Mutational analysis of a minibinder against a POTRA domain-containing protein

A leucine on an exposed strand marks the binding site on the target, a POTRA domain-containing protein from a Verrucomicrobiota bacterium. Its backbone pairs with the first strand of a 93-residue minibinder, and the binder's first helix rests against it and against nearby phenylalanines. Every structure and effect described here is a prediction, and none draws on a binding measurement.

Target sequence: MKALGFLGLFFIMNGSPLFAGPLQFAGGDGSSIESAVIIRGAKNEGEGISAEHQYLSSHFGSWFLKRQALINKKGRFYDQMQITDKTGSDRLVYFDITEFFAK

Starting binder sequence: EPNFTIILSPTGGFSGASLFQLRQLFLELVQAKELQEELKKAGKDKSEDYKEVTKRIEELLQEMEDLMKAMIAEERAKGDPNATIELDIEDHQ

Folding the sequences together gives this model.
Amino acid sequence: MKALGFLGLFFIMNGSPLFAGPLQFAGGDGSSIESAVIIRGAKNEGEGISAEHQYLSSHFGSWFLKRQALINKKGRFYDQMQITDKTGSDRLVYFDITEFFAK
Amino acid sequence: EPNFTIILSPTGGFSGASLFQLRQLFLELVQAKELQEELKKAGKDKSEDYKEVTKRIEELLQEMEDLMKAMIAEERAKGDPNATIELDIEDHQ
Repeated sequence: MKALGFLGLFFIMNGSPLFAGPLQFAGGDGSSIESAVIIRGAKNEGEGISAEHQYLSSHFGSWFLKRQALINKKGRFYDQMQITDKTGSDRLVYFDITEFFAK
Repeated sequence: EPNFTIILSPTGGFSGASLFQLRQLFLELVQAKELQEELKKAGKDKSEDYKEVTKRIEELLQEMEDLMKAMIAEERAKGDPNATIELDIEDHQ
């Protein structure tokens, strides 16, 4: 069987435009609204909120949500997540949720 | 350019259905305020359309306040006496 693995690798490397890709995180590191992590590929709020949690867990490990703000600014929607990590340090992480908001 | 913020603490205690309903009302409020601003910029702030959207905004704010009060009451009844929801509106127009 020639090139089945090669074809798979080739398509992955070329980023096929017809691939209905998984959730994607774009934008910045979430440290401010201007650098918000942009969530793409979520079809509804359930998938979108799961993606926010996935991002937080993968980047900060164990975390606890202290407070959440839903922000509308300049036609976009943001979740501001105030979390506490395992060391007790607080941080704000901003997500641009415009693509899935209220769906 | 209006800025709207809803602050929830604690977020994990409120029911998913109530949160979804609140987010739907929030979207409607944002859309109504955008239309109101467009009408004002077009010089139509004495039009019937402007009056109607202004009334809708007032209704949405009341509906959101009622929902937030009900959500807070439910969480406090479940043993979270510090549950809060705040709506903050900054209108820079």

At the start, binder residues F4, I6 and L8 form backbone hydrogen bonds with target N72, L70 and Q68, respectively. On the binder's helix, R23 forms salt bridges with target E45 and D79, while F26 and L27 cover target F77 and F101. Each design is made from the running best, initially this starting binder, and compared with it.

The first design combines E1D and L27F, and its predicted affinity is higher. In the helix, F27 meets target F77, F101 and A102 just as leucine did, and binder Q24 now leans on A102. In the terminal loop, D1 loses the glutamate's faint contact with target K74. An aromatic ring may suit the aromatic patch, although neither mutation is tested alone. Both are carried forward.

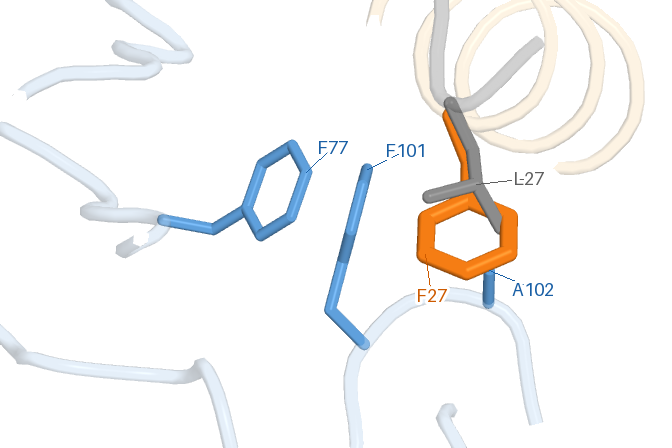
L27F beside target F77, F101 and A102, with the old side chain in gray, the new one in orange and target residues in blue. Only one of the repeated predictions is pictured each time, with dashes for its possible hydrogen bonds; a bond that most other predictions lack is treated as absent in the text.

Pairing I6V with the reversion F27L lowers predicted affinity. The shorter V6 keeps its backbone bond to target L70 but no longer packs against it, and L27 here reaches target F77 and A102 without F101. Both mutations remove nonpolar surface, so either could be responsible, and neither is kept.

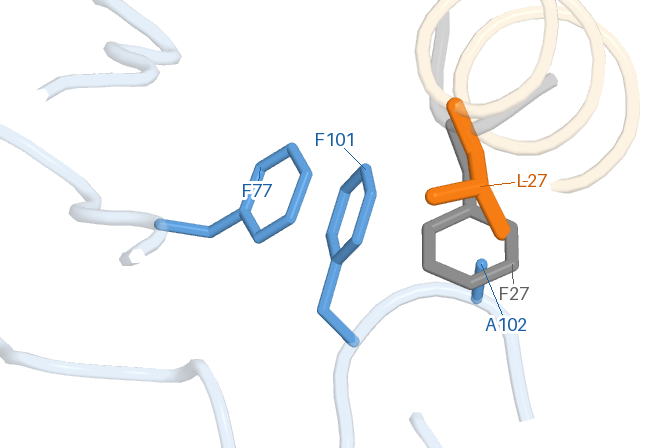
F27L beside target F77, F101 and A102.

With I7T, predicted affinity is about the same. Threonine lies against target R67 as isoleucine did, suggesting that this strand position tolerates some polarity. Binder I6 loses its packing on target L70 at no evident cost. The running best stands.

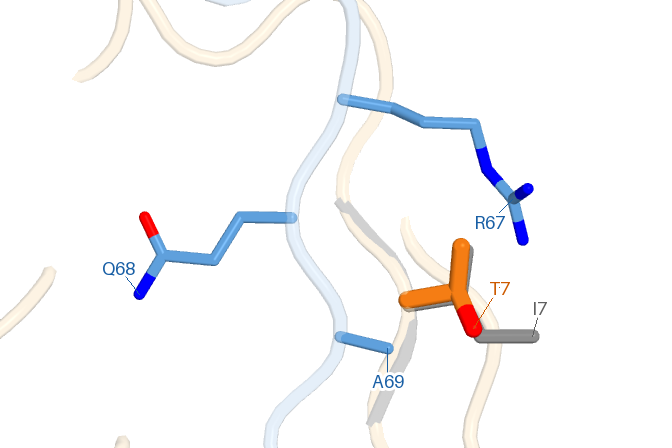
I7T with target R67, Q68 and A69.

Predicted affinity is much lower when L8M accompanies F26W. Previously, L8 paired with target Q68 and F26 sat among target L70, N72, F77 and F101; now the binder cannot be placed reliably. Tryptophan may be too bulky for that space, but there are no dependable contacts to support this, and the design is dropped.

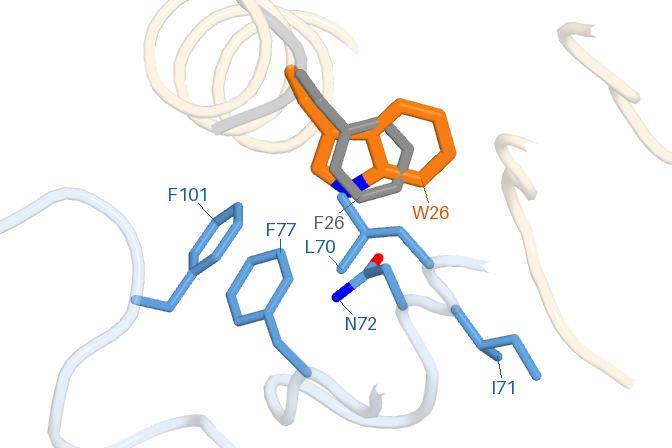
F26W among target L70, N72, F77 and F101.

The helix mutations L19Y and F26V give a much higher predicted affinity. Where L19 had no lasting contact, Y19 lies against target Q68 and hydrogen-bonds to it, while V26 retains only target L70 from the phenylalanine's neighbours. The binder also shifts: its I6 now pairs with target N72 in place of L70, its I7 meets target I71, and its P2 reaches target K74. The new polar contact and reduced bulk may together favor this strand register. The design becomes the running best.

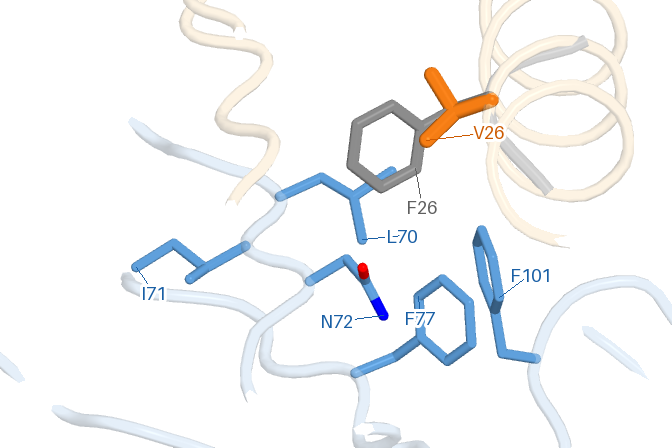
F26V among target L70, N72, F77 and F101.

Y19T alone makes predicted affinity much lower. Threonine loses both the hydrogen bond and the packing with target Q68, and binder P2 and P10 come away from target K74 and Q68. A hydroxyl apparently does little here without the ring's reach and surface, so Y19 stays.

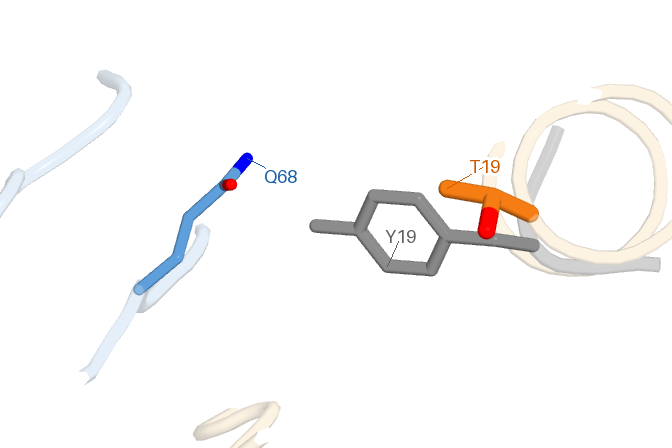
Y19T beside target Q68.

The strand mutation T11Q yields a much lower predicted affinity and is discarded. Threonine only grazed target R67, and glutamine only grazes K66. Binder P10 loses its packing on target Q68, but these small changes hardly explain so large a fall.

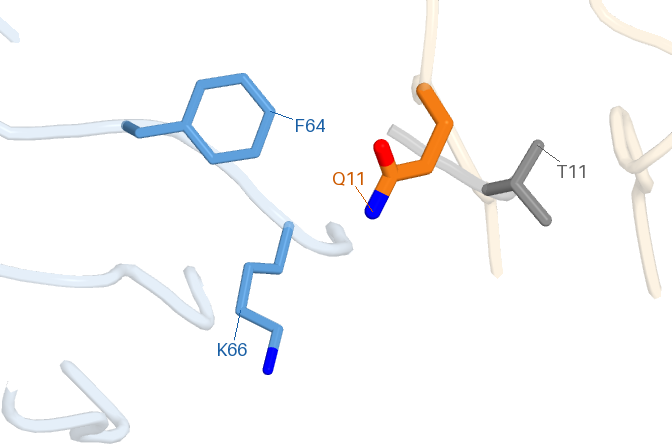
T11Q near target F64 and K66, with the old binder superimposed on the new pose.

For F4L with R23H, predicted affinity is much lower. Histidine hydrogen-bonds to target E45 and still touches F101, but lacks arginine's salt bridges to E45 and D79. The strand slips back toward its original register, with binder L4 pairing with target N72 and binder I6 with target L70. Lost charge pairing and the shift may both contribute, and neither mutation is retained.

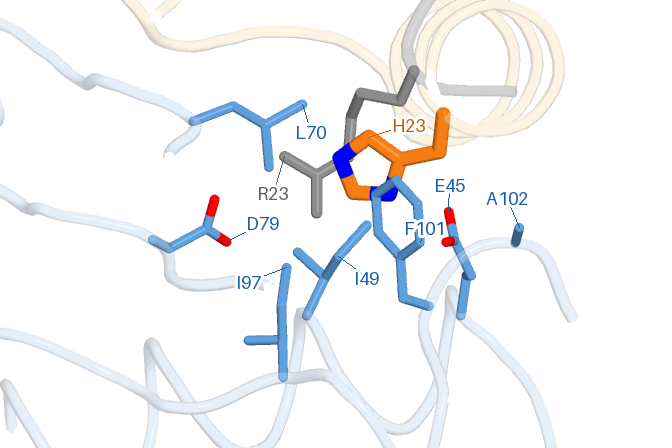
R23H among target E45, L70, D79 and F101.

D1E and F20Y together leave predicted affinity essentially unchanged. The longer E1 adds a salt bridge to target K74, whereas Y20 in the helix keeps the phenylalanine's contact with target I49 but loses E45. The effects may cancel or may each be small, and the running best is unaltered.

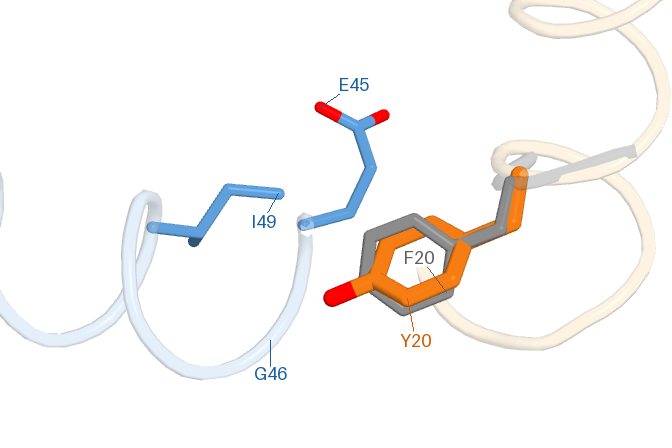
F20Y beside target E45, G46 and I49.

A design carrying L8M and E34L has a much lower predicted affinity and is set aside. L8 both paired with and packed against target L70, but M8 pairs with Q68 as the binder shifts, and binder I6 loses its bond to target N72. In the helix, L34 gives up only a marginal contact with target G75. The altered register is a plausible cause, though L8M is never tested alone.

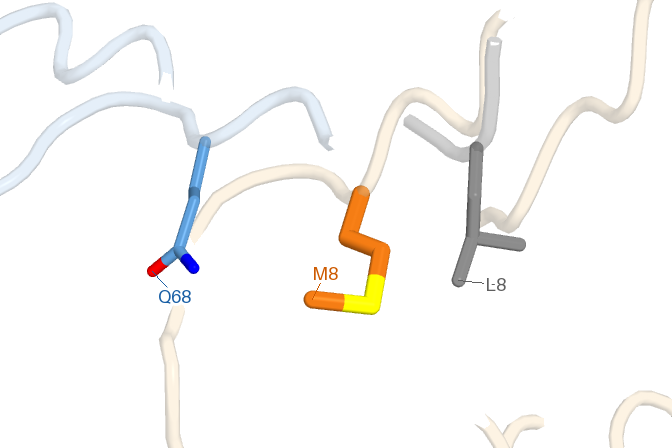
L8M near target Q68, with the old binder superimposed on the new pose.

Combining D1S with S9Y leaves predicted affinity much lower. S1 merely brushes target K74, against which aspartate packed, and Y9 trades serine's faint contacts with target Q68 and A69 for one with K66. Binder L8 also stops packing on target L70, perhaps because a bulky neighbour unsettles the strand. Both mutations are dropped.

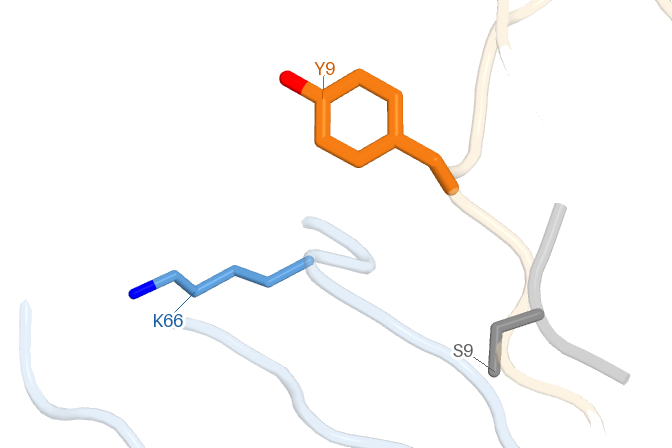
S9Y near target K66, with the old binder superimposed on the new pose.

Predicted affinity is higher with P10L. Like proline, leucine rests on target Q68, but it also forms a backbone hydrogen bond with that residue. Proline has no amide hydrogen to donate, so replacing it probably lets the strand pairing extend. This design becomes the running best.

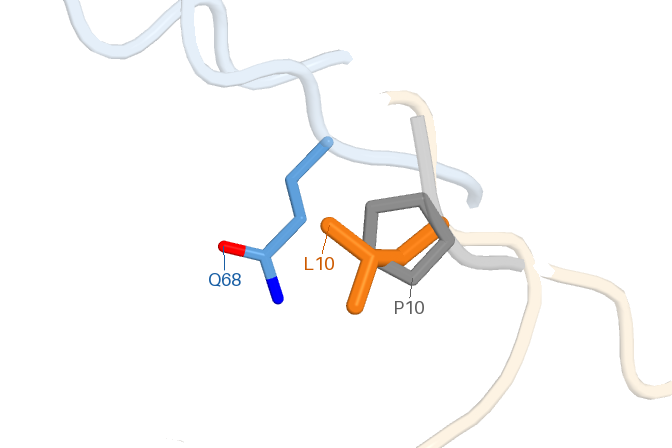
P10L beside target Q68.

S9G makes little difference to predicted affinity. In the running best, S9 hydrogen-bonds to target R67, whereas glycine only skims Q68 and A69. That bond therefore seems dispensable, although serine remains in place.

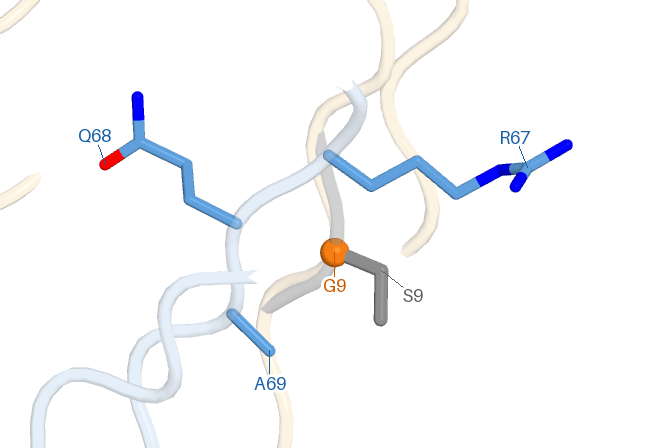
S9G with target R67, Q68 and A69.

When L8Y is joined by Y19Q, predicted affinity is lower. Y8 preserves the backbone bond and packing with target L70, but Q19 makes only glancing contact with target I49 and Q68. Binder F4 gains contacts with target I33, I71 and K73, while the binder's first residues leave target K74 and its I6 loses the bond to target N72. The result agrees with the earlier cost of removing Y19, though Y8 may share responsibility. Neither is kept.

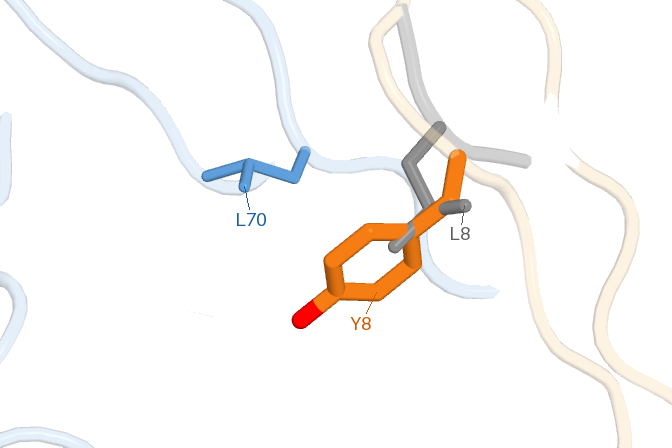
L8Y beside target L70.

T11Q, now made alongside L10, leaves predicted affinity about level and is not adopted. Where threonine only brushed the target, glutamine packs against R67 and hydrogen-bonds to it, while binder S9 loses its own bond to that arginine. The same mutation was very costly next to P10, so its effect appears to depend on its neighbour.

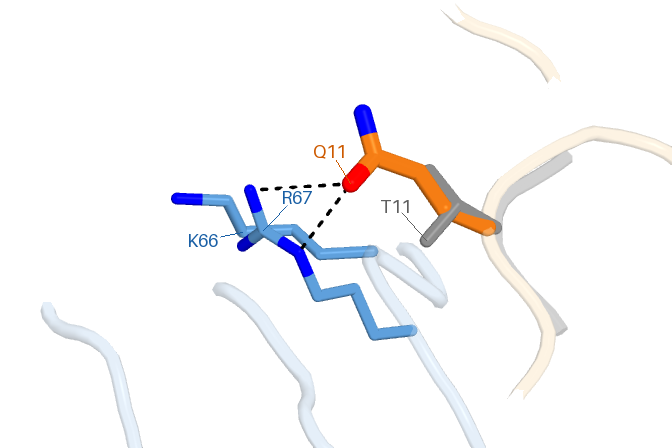
T11Q beside target K66 and R67.

F4W together with R23F lowers predicted affinity. W4 gains a hydrogen bond to target N72, which phenylalanine scarcely reached. F23 maintains the packing on target L70 and F101 but cannot form salt bridges with E45 and D79, and binder L10 loses its packing on target Q68. This again suggests a role for the positive charge, although position 4 changes in both designs that remove it. The running best stands.

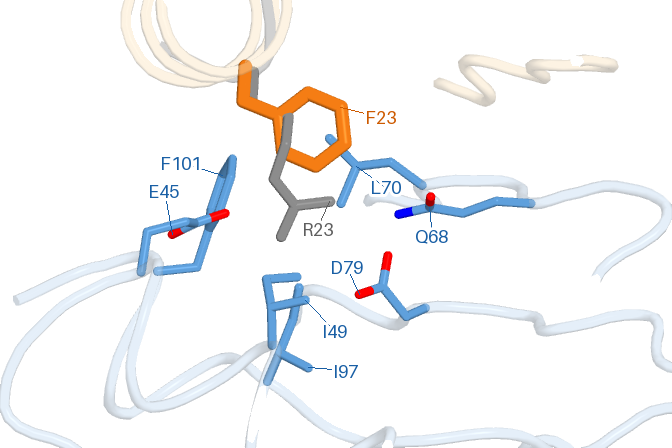
R23F among target E45, L70, D79 and F101.

Predicted affinity holds steady with I6L. The backbone bond to target N72 persists, as might be expected of a main-chain interaction. Binder T5 and V26 gain contacts with target K73 and F101, respectively, while binder R23 loses target L70. Isoleucine is retained.

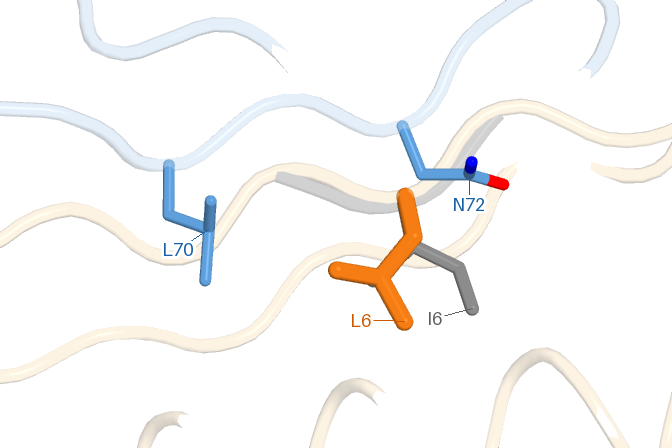
I6L beside target L70 and N72.

D1N with I7M produces no appreciable change in predicted affinity, and neither is carried forward. N1 lies against target K74 as aspartate did, hinting that charge is not essential there. M7 keeps target I71 and adds A69, and binder T5 reaches target K73, without evident benefit.

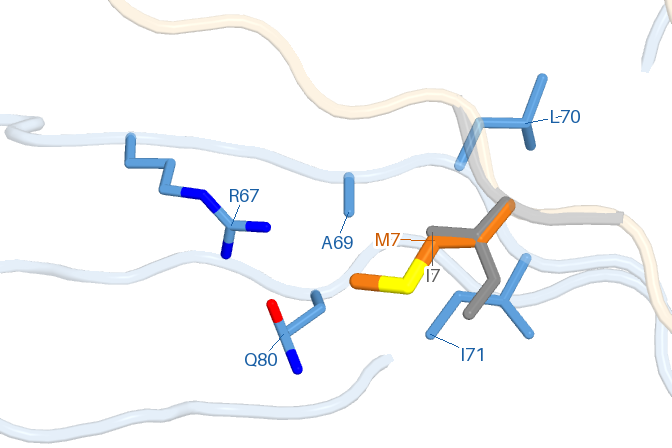
I7M with target R67, A69 and I71.

The best design overall is thus the one that introduced P10L. It carries E1D, P10L, L19Y, F26V and L27F, its interface is modelled with confidence, and its predicted affinity is much higher than that of the starting binder.

Final binder sequence: DPNFTIILSLTGGFSGASYFQLRQLVFELVQAKELQEELKKAGKDKSEDYKEVTKRIEELLQEMEDLMKAMIAEERAKGDPNATIELDIEDHQ

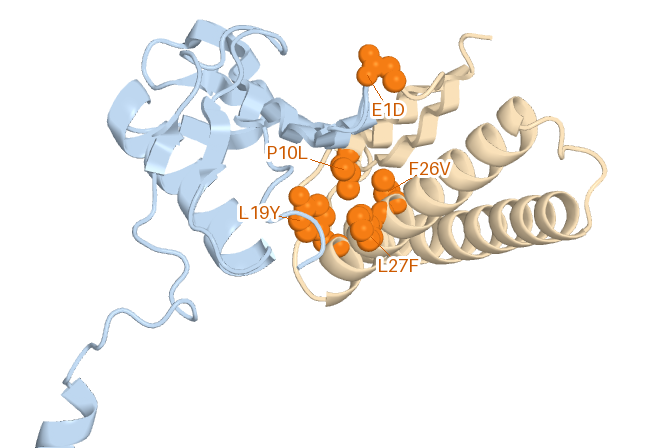
The final complex, with the target in pale blue, the binder in pale orange and side chains that differ from the start as orange spheres.

Against this target, the predictions favor a binder strand whose positions 6, 8 and 10 pair with target N72, L70 and Q68, with leucine at 8 and a residue able to donate a backbone hydrogen bond, such as leucine, at 10. On the helix, the clearest preference is for tyrosine at 19, reaching target Q68. Evidence from paired mutations also favors arginine at 23 for target E45 and D79, a small nonpolar residue at 26 against L70, and phenylalanine at 27 over F77 and F101. Binder positions 1, 6, 7 and 20 accept some substitutions, and extra peripheral contacts bring little predicted gain. The predictions argue against proline at 10 and a short side chain at 19 and, less certainly, against methionine at 8, tyrosine at 9, tryptophan at 26 and loss of the positive charge at 23.